# A nanobody against an (R)-specific enoyl-CoA hydratase

A lysine stands where a strand of this target gives way to a loop, a positive charge flanked by phenylalanine and leucine. The target is an (R)-specific enoyl-CoA hydratase, possibly one domain of the protein, and the binder is a nanobody. All structures and binding effects here are computed estimates that experiments would have to confirm.

Target sequence: MSAQSLEVGQKARLSKRFGAAEVAAFAALSEDFNPLHLDPAFAATTAFERPIVHGMLLASLFSGLLGQQLPGKGSIYLGQSLSFKLPVFVGDEVTAEVEVTALREDKPIATLTTRIFTQGGALAVTGEAVVKLP

Starting nanobody: EVQLVESGGGLVQTGDSLRLSCAASGSPISNYINAWFRQAPGKQRELVARVGIAGKLKYADFAKVRFTISRDTAKQTVYLQMSSLRPEDTAVYYCAVFALDVEYWGQGTQVTVSS

This is the structural model for those sequences.
């Protein structure tokens, strides 16, 4: 990808399913063993009724999109805001999307909207990323 | 985002039945916990009934026998069927939906039960 191809409105997407194995691995890496994510019996007692995926695991897909696709290899992640809107259940497929919303003229810095959609297309995570272009 | 509009309230007599409706617009109500609350004059707002995201029902003790919550996700509507109404059921009834960081409330509908 050349610098000439980066423009406001450009998007990239990634779909992924987080099963129990992925969630357990993230718990081990993050030290977040909250039974809400890991224990079906515990989750059954909550208003969610089933285990939900860690919000930060969902957001990790933005790192993949930004680093591999848009802007792509060599990008440096500078900042991220996040809001968690809806739960995503363990076993469901999600779609992550990034969209270029601003490009600075004075520095190689881009701002992107970052979103996660549930399997049914509802907005589960929203936020904004700032990256330095390669 | 979800907007909620309650309807079906009114003045009824002891022993009557009444069905409240909550029309939703915006995001599908199946993404949320759906609930009915009520607030009598001078009292705290209290849960009447709720439907969990996976469909599990919960009722307040006073509602277990006489009230039924249901939803029609195709029509984007939540219902509260109330039977054997009593004067102590007089209140403003509110429809609400909840998720992680959001809660949306309707404007409420008045139910008044006369002796």

Numbering is sequential along each chain and follows no antibody scheme. That lysine is the target's Lys85. In the starting model, the binder's CDR3 lies along it: Asp101 forms a salt bridge with its side chain, and Leu100 hydrogen-bonds to its backbone among nonpolar neighbours. CDR2 meets the target's Glu49, Pro87 and Phe89, while CDR1 touches Ala47 and Leu86. Each variant is built on, and compared with, the best design so far, called the working design.

## CDR1 and CDR2 along the target's Ala47 loop

Provided the binder's Ile33 is changed to Ser, its hold on the target is predicted to loosen. Ile33, in CDR1, rests against the target's Ala47, and with serine no reliable bound arrangement emerges. A small polar side chain probably makes a poor cover for alanine's methyl group. Ile33 stays.

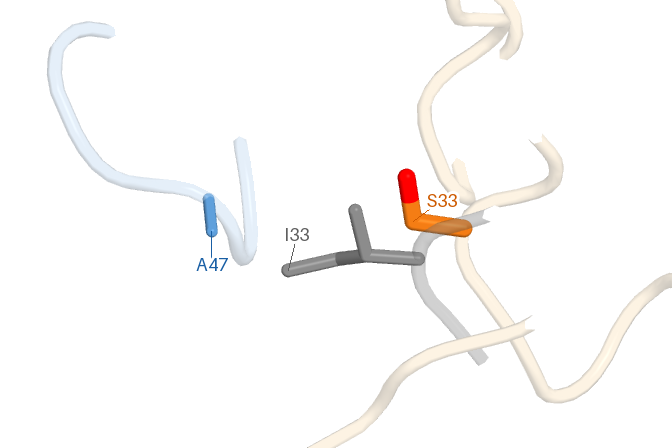
Ile33 to Ser beside the target's Ala47, with the old side chain gray, the new one orange and target residues blue. Dashes in these pictures mark polar contacts in a single prediction; some don't hold up in repeat predictions, and the text doesn't count them.

If you change Gly52 to Lys in CDR2, predicted binding drops sharply. The glycine only grazes the target's Ala47 and Glu49, and the lysine variant cannot be placed with confidence. A positive charge near Glu49 looks attractive, but there may be no room here for a long side chain. Gly52 is retained.

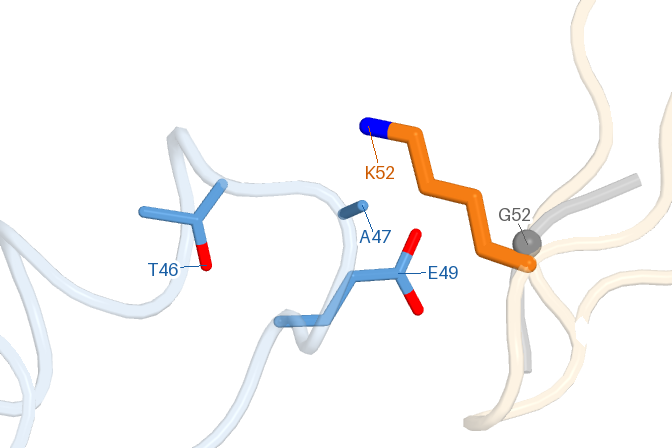
Gly52 to Lys, with the target's Thr46, Ala47 and Glu49.

Ala54 to Phe greatly strengthens predicted binding. This CDR2 residue keeps its backbone hydrogen bond and packing with the target's Glu49, and now also reaches the target's Arg50 and Phe89. The ring plausibly covers nonpolar surface beyond alanine's reach. Elsewhere, the binder's Asp101 gains a backbone hydrogen bond with the target's Phe84, while its Asn31 leaves Leu86. Phe54 enters the working design.

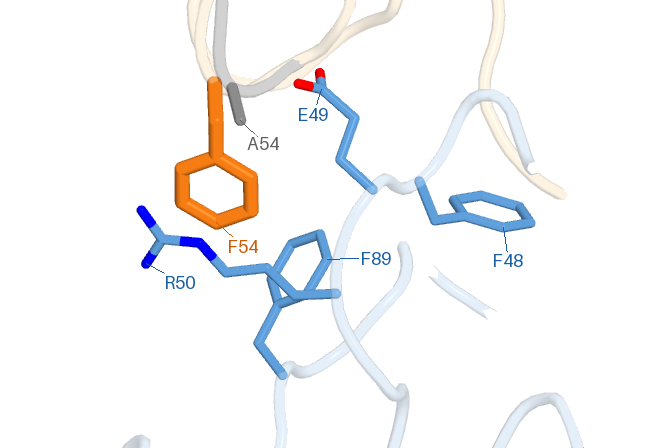
Ala54 to Phe, with the target's Phe48, Glu49, Arg50 and Phe89.

## CDR3 and CDR2 around the target's Lys85 to Pro87

In the Val102 to Glu variant, the modelled interaction is about the same. Both side chains lie against the target's Lys85, and the binder's Asn31 returns to Leu86. The glutamate forms no salt bridge, perhaps because neighbouring Asp101 already pairs with the lysine. The working design keeps Val102.

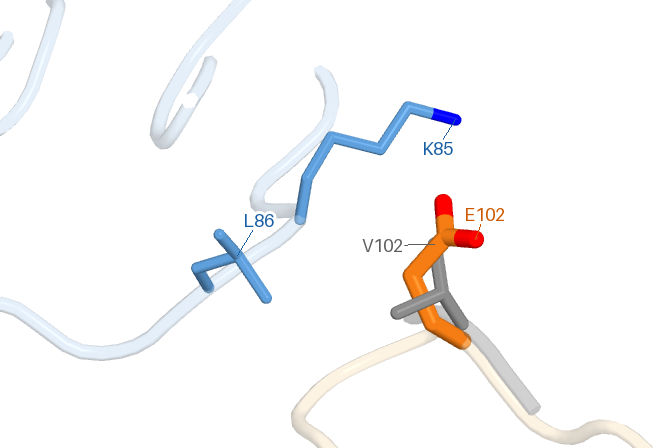
Val102 to Glu, with the target's Lys85 and Leu86.

With Phe54 to Leu, Lys56 to Arg and Leu100 to Pro all present, the binder's hold is expected to loosen greatly. No dependable complex emerges. The original Phe54 and Lys56 both engage the target's Glu49, and Leu100 pairs with the backbone of Lys85. Proline is a natural suspect because it has no backbone NH to donate, but this variant cannot separate the three effects. None is carried forward.

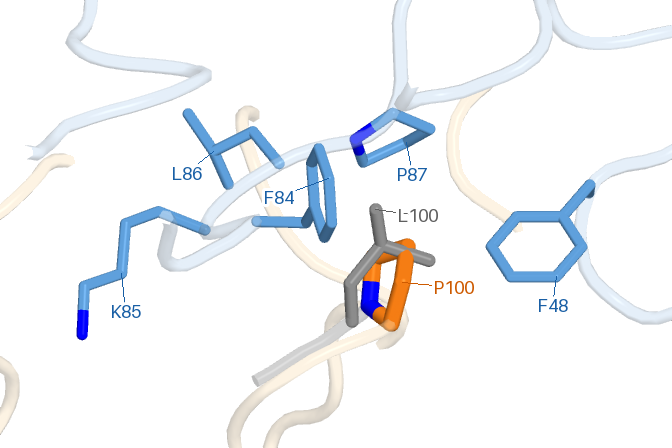
Leu100 to Pro, with the target's Phe48, Phe84, Lys85, Leu86 and Pro87.

If you change Ala99 to Tyr, computed binding falls steeply. The alanine, in CDR3, sits against the target's Leu86, and tyrosine leaves no trustworthy model of the complex. A large ring here probably crowds the target or displaces the neighbouring Leu100. Ala99 stays.

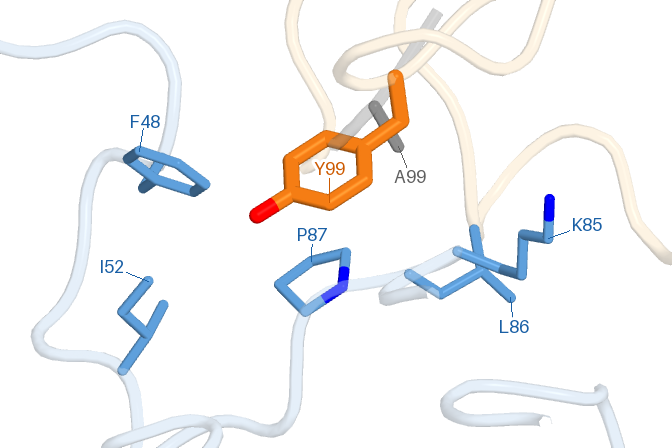
Ala99 to Tyr, with the target's Phe48, Ile52, Lys85, Leu86 and Pro87.

Leu100 to Ala greatly weakens predicted binding. Leucine touches the target's Phe48, Phe84, Lys85, Leu86 and Pro87, whereas alanine reaches only Phe84 and Leu86. The backbone hydrogen bond to Lys85 disappears, as do Asp101's salt bridge and packing with that lysine, although the binder's Asn31 regains Leu86. Leucine seems both to fill a nonpolar hollow and to steady CDR3, and it is kept.

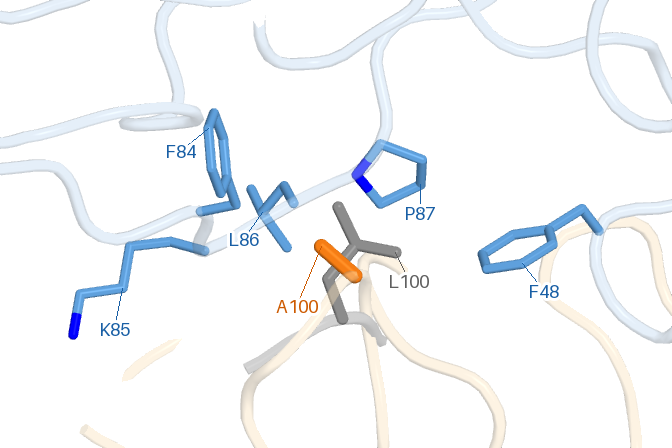
Leu100 to Ala, with the target's Phe48, Phe84, Lys85, Leu86 and Pro87.

## The binder's position 50 and the target's Ala47

In the variant changing the binder's Arg50 to Tyr, the predicted interaction is stronger. This CDR2 arginine scarcely reaches the target's Ala47, while tyrosine packs against it, and the binder's Ile53 gains contact with the target's Phe48. An uncharged ring likely suits alanine's methyl better than a charged guanidinium group does. Tyr50 joins the working design.

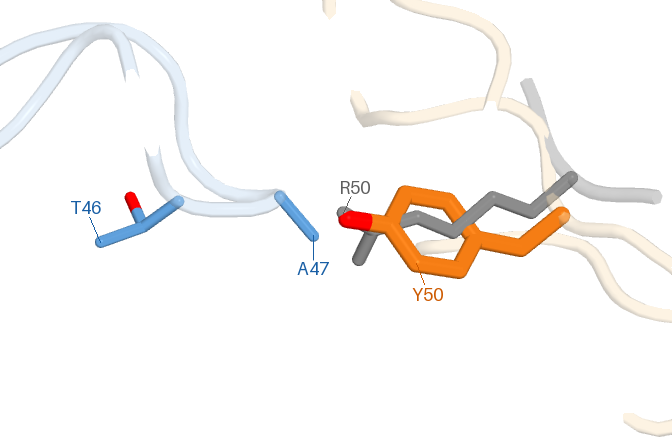
The binder's Arg50 to Tyr, with the target's Thr46 and Ala47.

## CDR3 beside the target's Lys85

Provided Val102 is changed to Leu, the predicted hold stays roughly as it is. Leucine keeps valine's contact with the target's Lys85 and extends to Leu86. An added contact does not always bring a benefit, and extra nonpolar bulk seems to matter little here. Val102 remains.

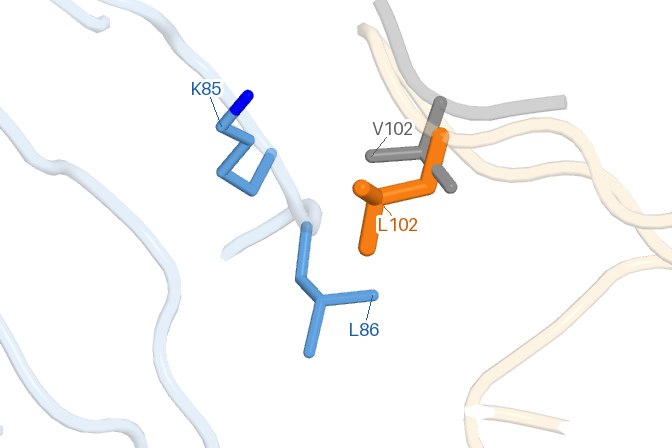
Val102 to Leu, with the target's Lys85 and Leu86.

If you change Val102 to Arg, predicted binding goes down. Arginine still lies against the target's Lys85, but it brings a positive charge close to the lysine's own. Since glutamate and leucine are both tolerated here, repulsion is the likeliest explanation. The substitution is dropped.

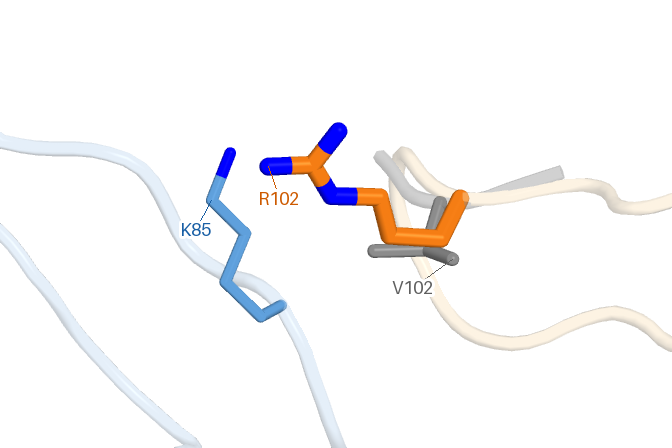
Val102 to Arg beside the target's Lys85.

Ala99 to Gly, Asp101 to Asn and Val102 to Glu together strengthen predicted binding. Gly99 gives up alanine's packing on the target's Leu86 and only brushes the surface. Asn101 preserves aspartate's hydrogen bonds to Ser83 and the Phe84 backbone, but loses the packing and salt bridge with Lys85. Glu102 now makes that salt bridge. Elsewhere, the binder's Ile53 loses the target's Phe48, and Lys56 loses a hydrogen bond to the Ala44 backbone.

Val102 to Glu made little difference alone, so removing the neighbouring negative charge may free it to pair with the lysine. Still, no single substitution can take the credit. All three pass into the working design.

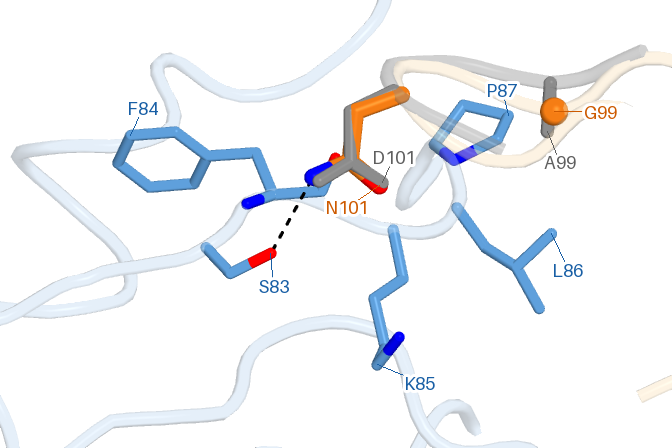
Asp101 to Asn and Ala99 to Gly, with the target's Ser83, Phe84, Lys85, Leu86 and Pro87.

In the Leu100 to Ala variant of this updated design, the computed interaction is much weaker. This time the backbone hydrogen bond with the target's Lys85 survives, yet side-chain packing again shrinks to Phe84 and Leu86. That points to the lost packing as a major cost in its own right. Leu100 stays.

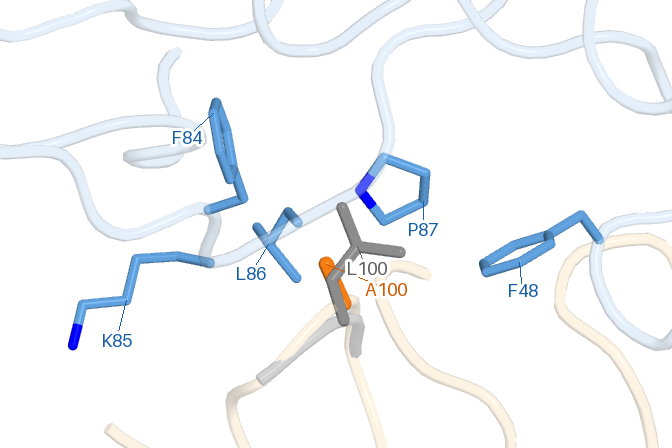
Leu100 to Ala in the updated design, with the target's Phe48, Phe84, Lys85, Leu86 and Pro87.

## The nonpolar surface around the target's Phe48

Provided Ile53 is changed to Met, the binder's hold is predicted to tighten. Methionine keeps this CDR2 position's backbone hydrogen bonds to the target's Ala47 and Glu49 and its packing on Pro87 and Phe89, and adds Phe48. The binder's Lys56 also gains hydrogen bonds to the backbone of Ala44 and Thr45. A longer, unbranched side chain probably settles more easily among the rings. Met53 becomes part of the working design.

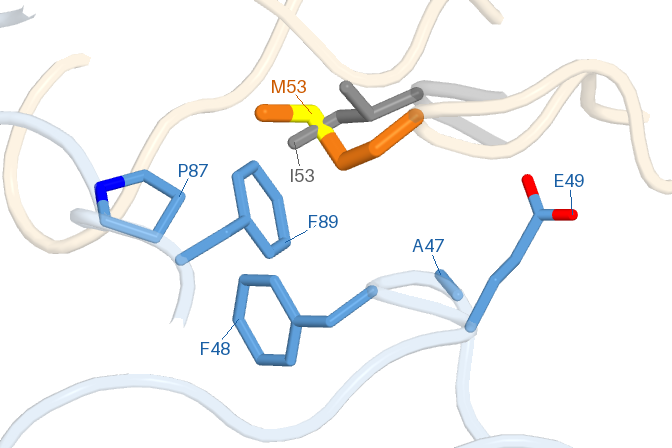
Ile53 to Met, with the target's Ala47, Phe48, Glu49, Pro87 and Phe89.

If you change Ile33 to Leu, modelled binding declines. Leucine still touches the target's Ala47, but the binder's Met53 loses its backbone hydrogen bond to that residue and its packing on Phe48. Together with the serine result, this suggests that isoleucine's particular shape helps support CDR2. Ile33 is retained.

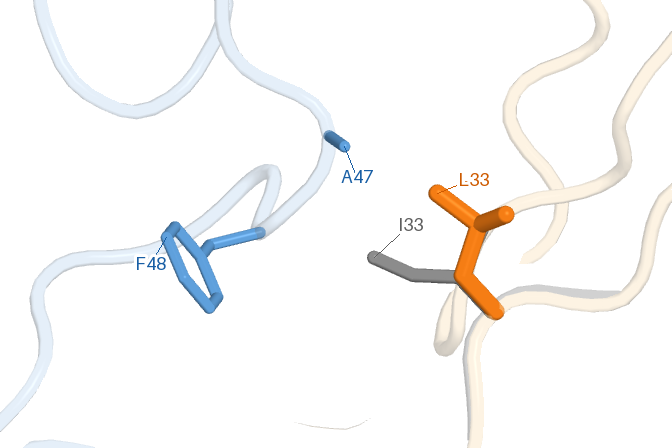
Ile33 to Leu, with the target's Ala47 and Phe48.

Tyr32 to Thr, Phe54 to Met and Gly99 to Lys, made together, greatly weaken predicted binding. The complex can no longer be modelled reliably. The variant removes Tyr32's ring from the target's Leu86 and Phe54's ring from Glu49, Arg50 and Phe89, and puts a long, positive side chain near Lys85. Any of these could contribute, and none is adopted.

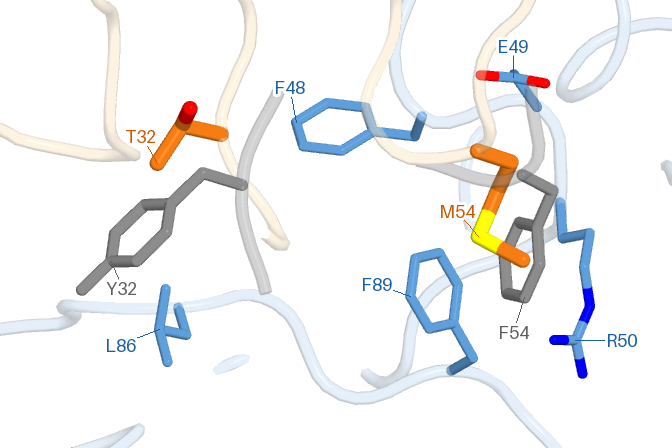
Phe54 to Met and Tyr32 to Thr, with the target's Phe48, Glu49, Arg50, Leu86 and Phe89.

In the Leu100 to Tyr variant, the predicted interaction is far weaker. Tyrosine keeps the backbone hydrogen bond with the target's Lys85 and most of leucine's packing, losing only Pro87. The contacts do not fully explain so large a drop, though a rigid ring with a polar tip may fit the hollow badly. The working design keeps leucine.

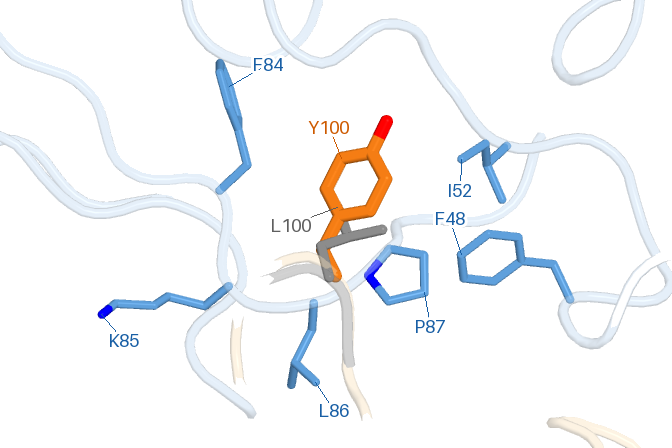
Leu100 to Tyr, with the target's Phe48, Ile52, Phe84, Lys85, Leu86 and Pro87.

Provided Leu100 is changed to Asn, the hold is expected to loosen. Asparagine retains the backbone hydrogen bond and touches the target's Lys85, Leu86 and Pro87, but loses Phe48 and Phe84. Its roughly leucine-like outline may explain why it costs less than alanine or tyrosine, while its polar amide is a poor partner for the phenylalanines. Leu100 remains.

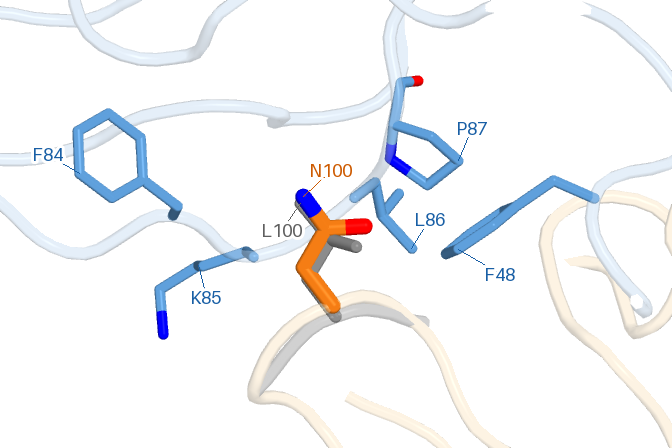
Leu100 to Asn, with the target's Phe48, Phe84, Lys85, Leu86 and Pro87.

## The whole interface

The best design overall carries Arg50 to Tyr, Ile53 to Met, Ala54 to Phe, Ala99 to Gly, Asp101 to Asn and Val102 to Glu. It is predicted to bind far better than the starting nanobody, and its interface is modelled with confidence.

Final nanobody: EVQLVESGGGLVQTGDSLRLSCAASGSPISNYINAWFRQAPGKQRELVAYVGMFGKLKYADFAKVRFTISRDTAKQTVYLQMSSLRPEDTAVYYCAVFGLNEEYWGQGTQVTVSS

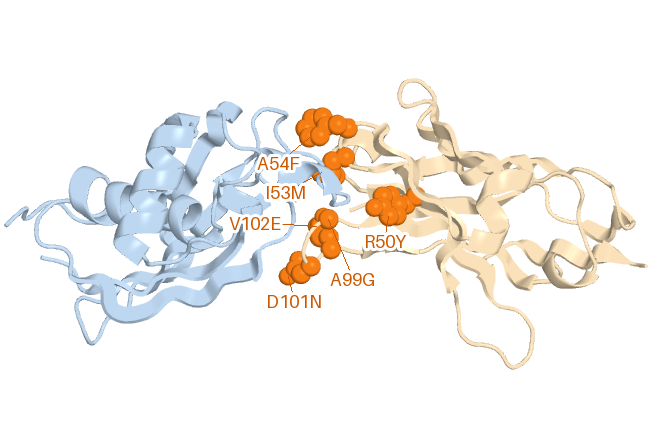
The whole final complex, with the target pale blue, the binder pale orange and the side chains that differ from the start as orange spheres.

In CDR3, the predictions favor leucine at binder position 100, set among the target's Phe48, Phe84, Leu86 and Pro87 and paired with the Lys85 backbone. Smaller, polar and aromatic replacements all fare worse. Around it they favor Gly99, Asn101 and Glu102 as a set, with Asn101 hydrogen-bonding to the target's Ser83 and Phe84. Glu102 rests on Lys85, although their salt bridge does not appear in the final model.

In CDR2, they favor a flexible nonpolar Met53 against the target's Phe48, Pro87 and Phe89, an aromatic Phe54 across its Glu49, Arg50 and Phe89, and a Tyr50 ring on its Ala47. The backbone of binder residues 53 to 56 hydrogen-bonds to Glu49. In CDR1, isoleucine is preferred at position 33 over both serine and leucine.

The predictions argue against lysine at binder position 52 and tyrosine at 99, where space seems tight, and against a positive charge at 102, beside the target's Lys85.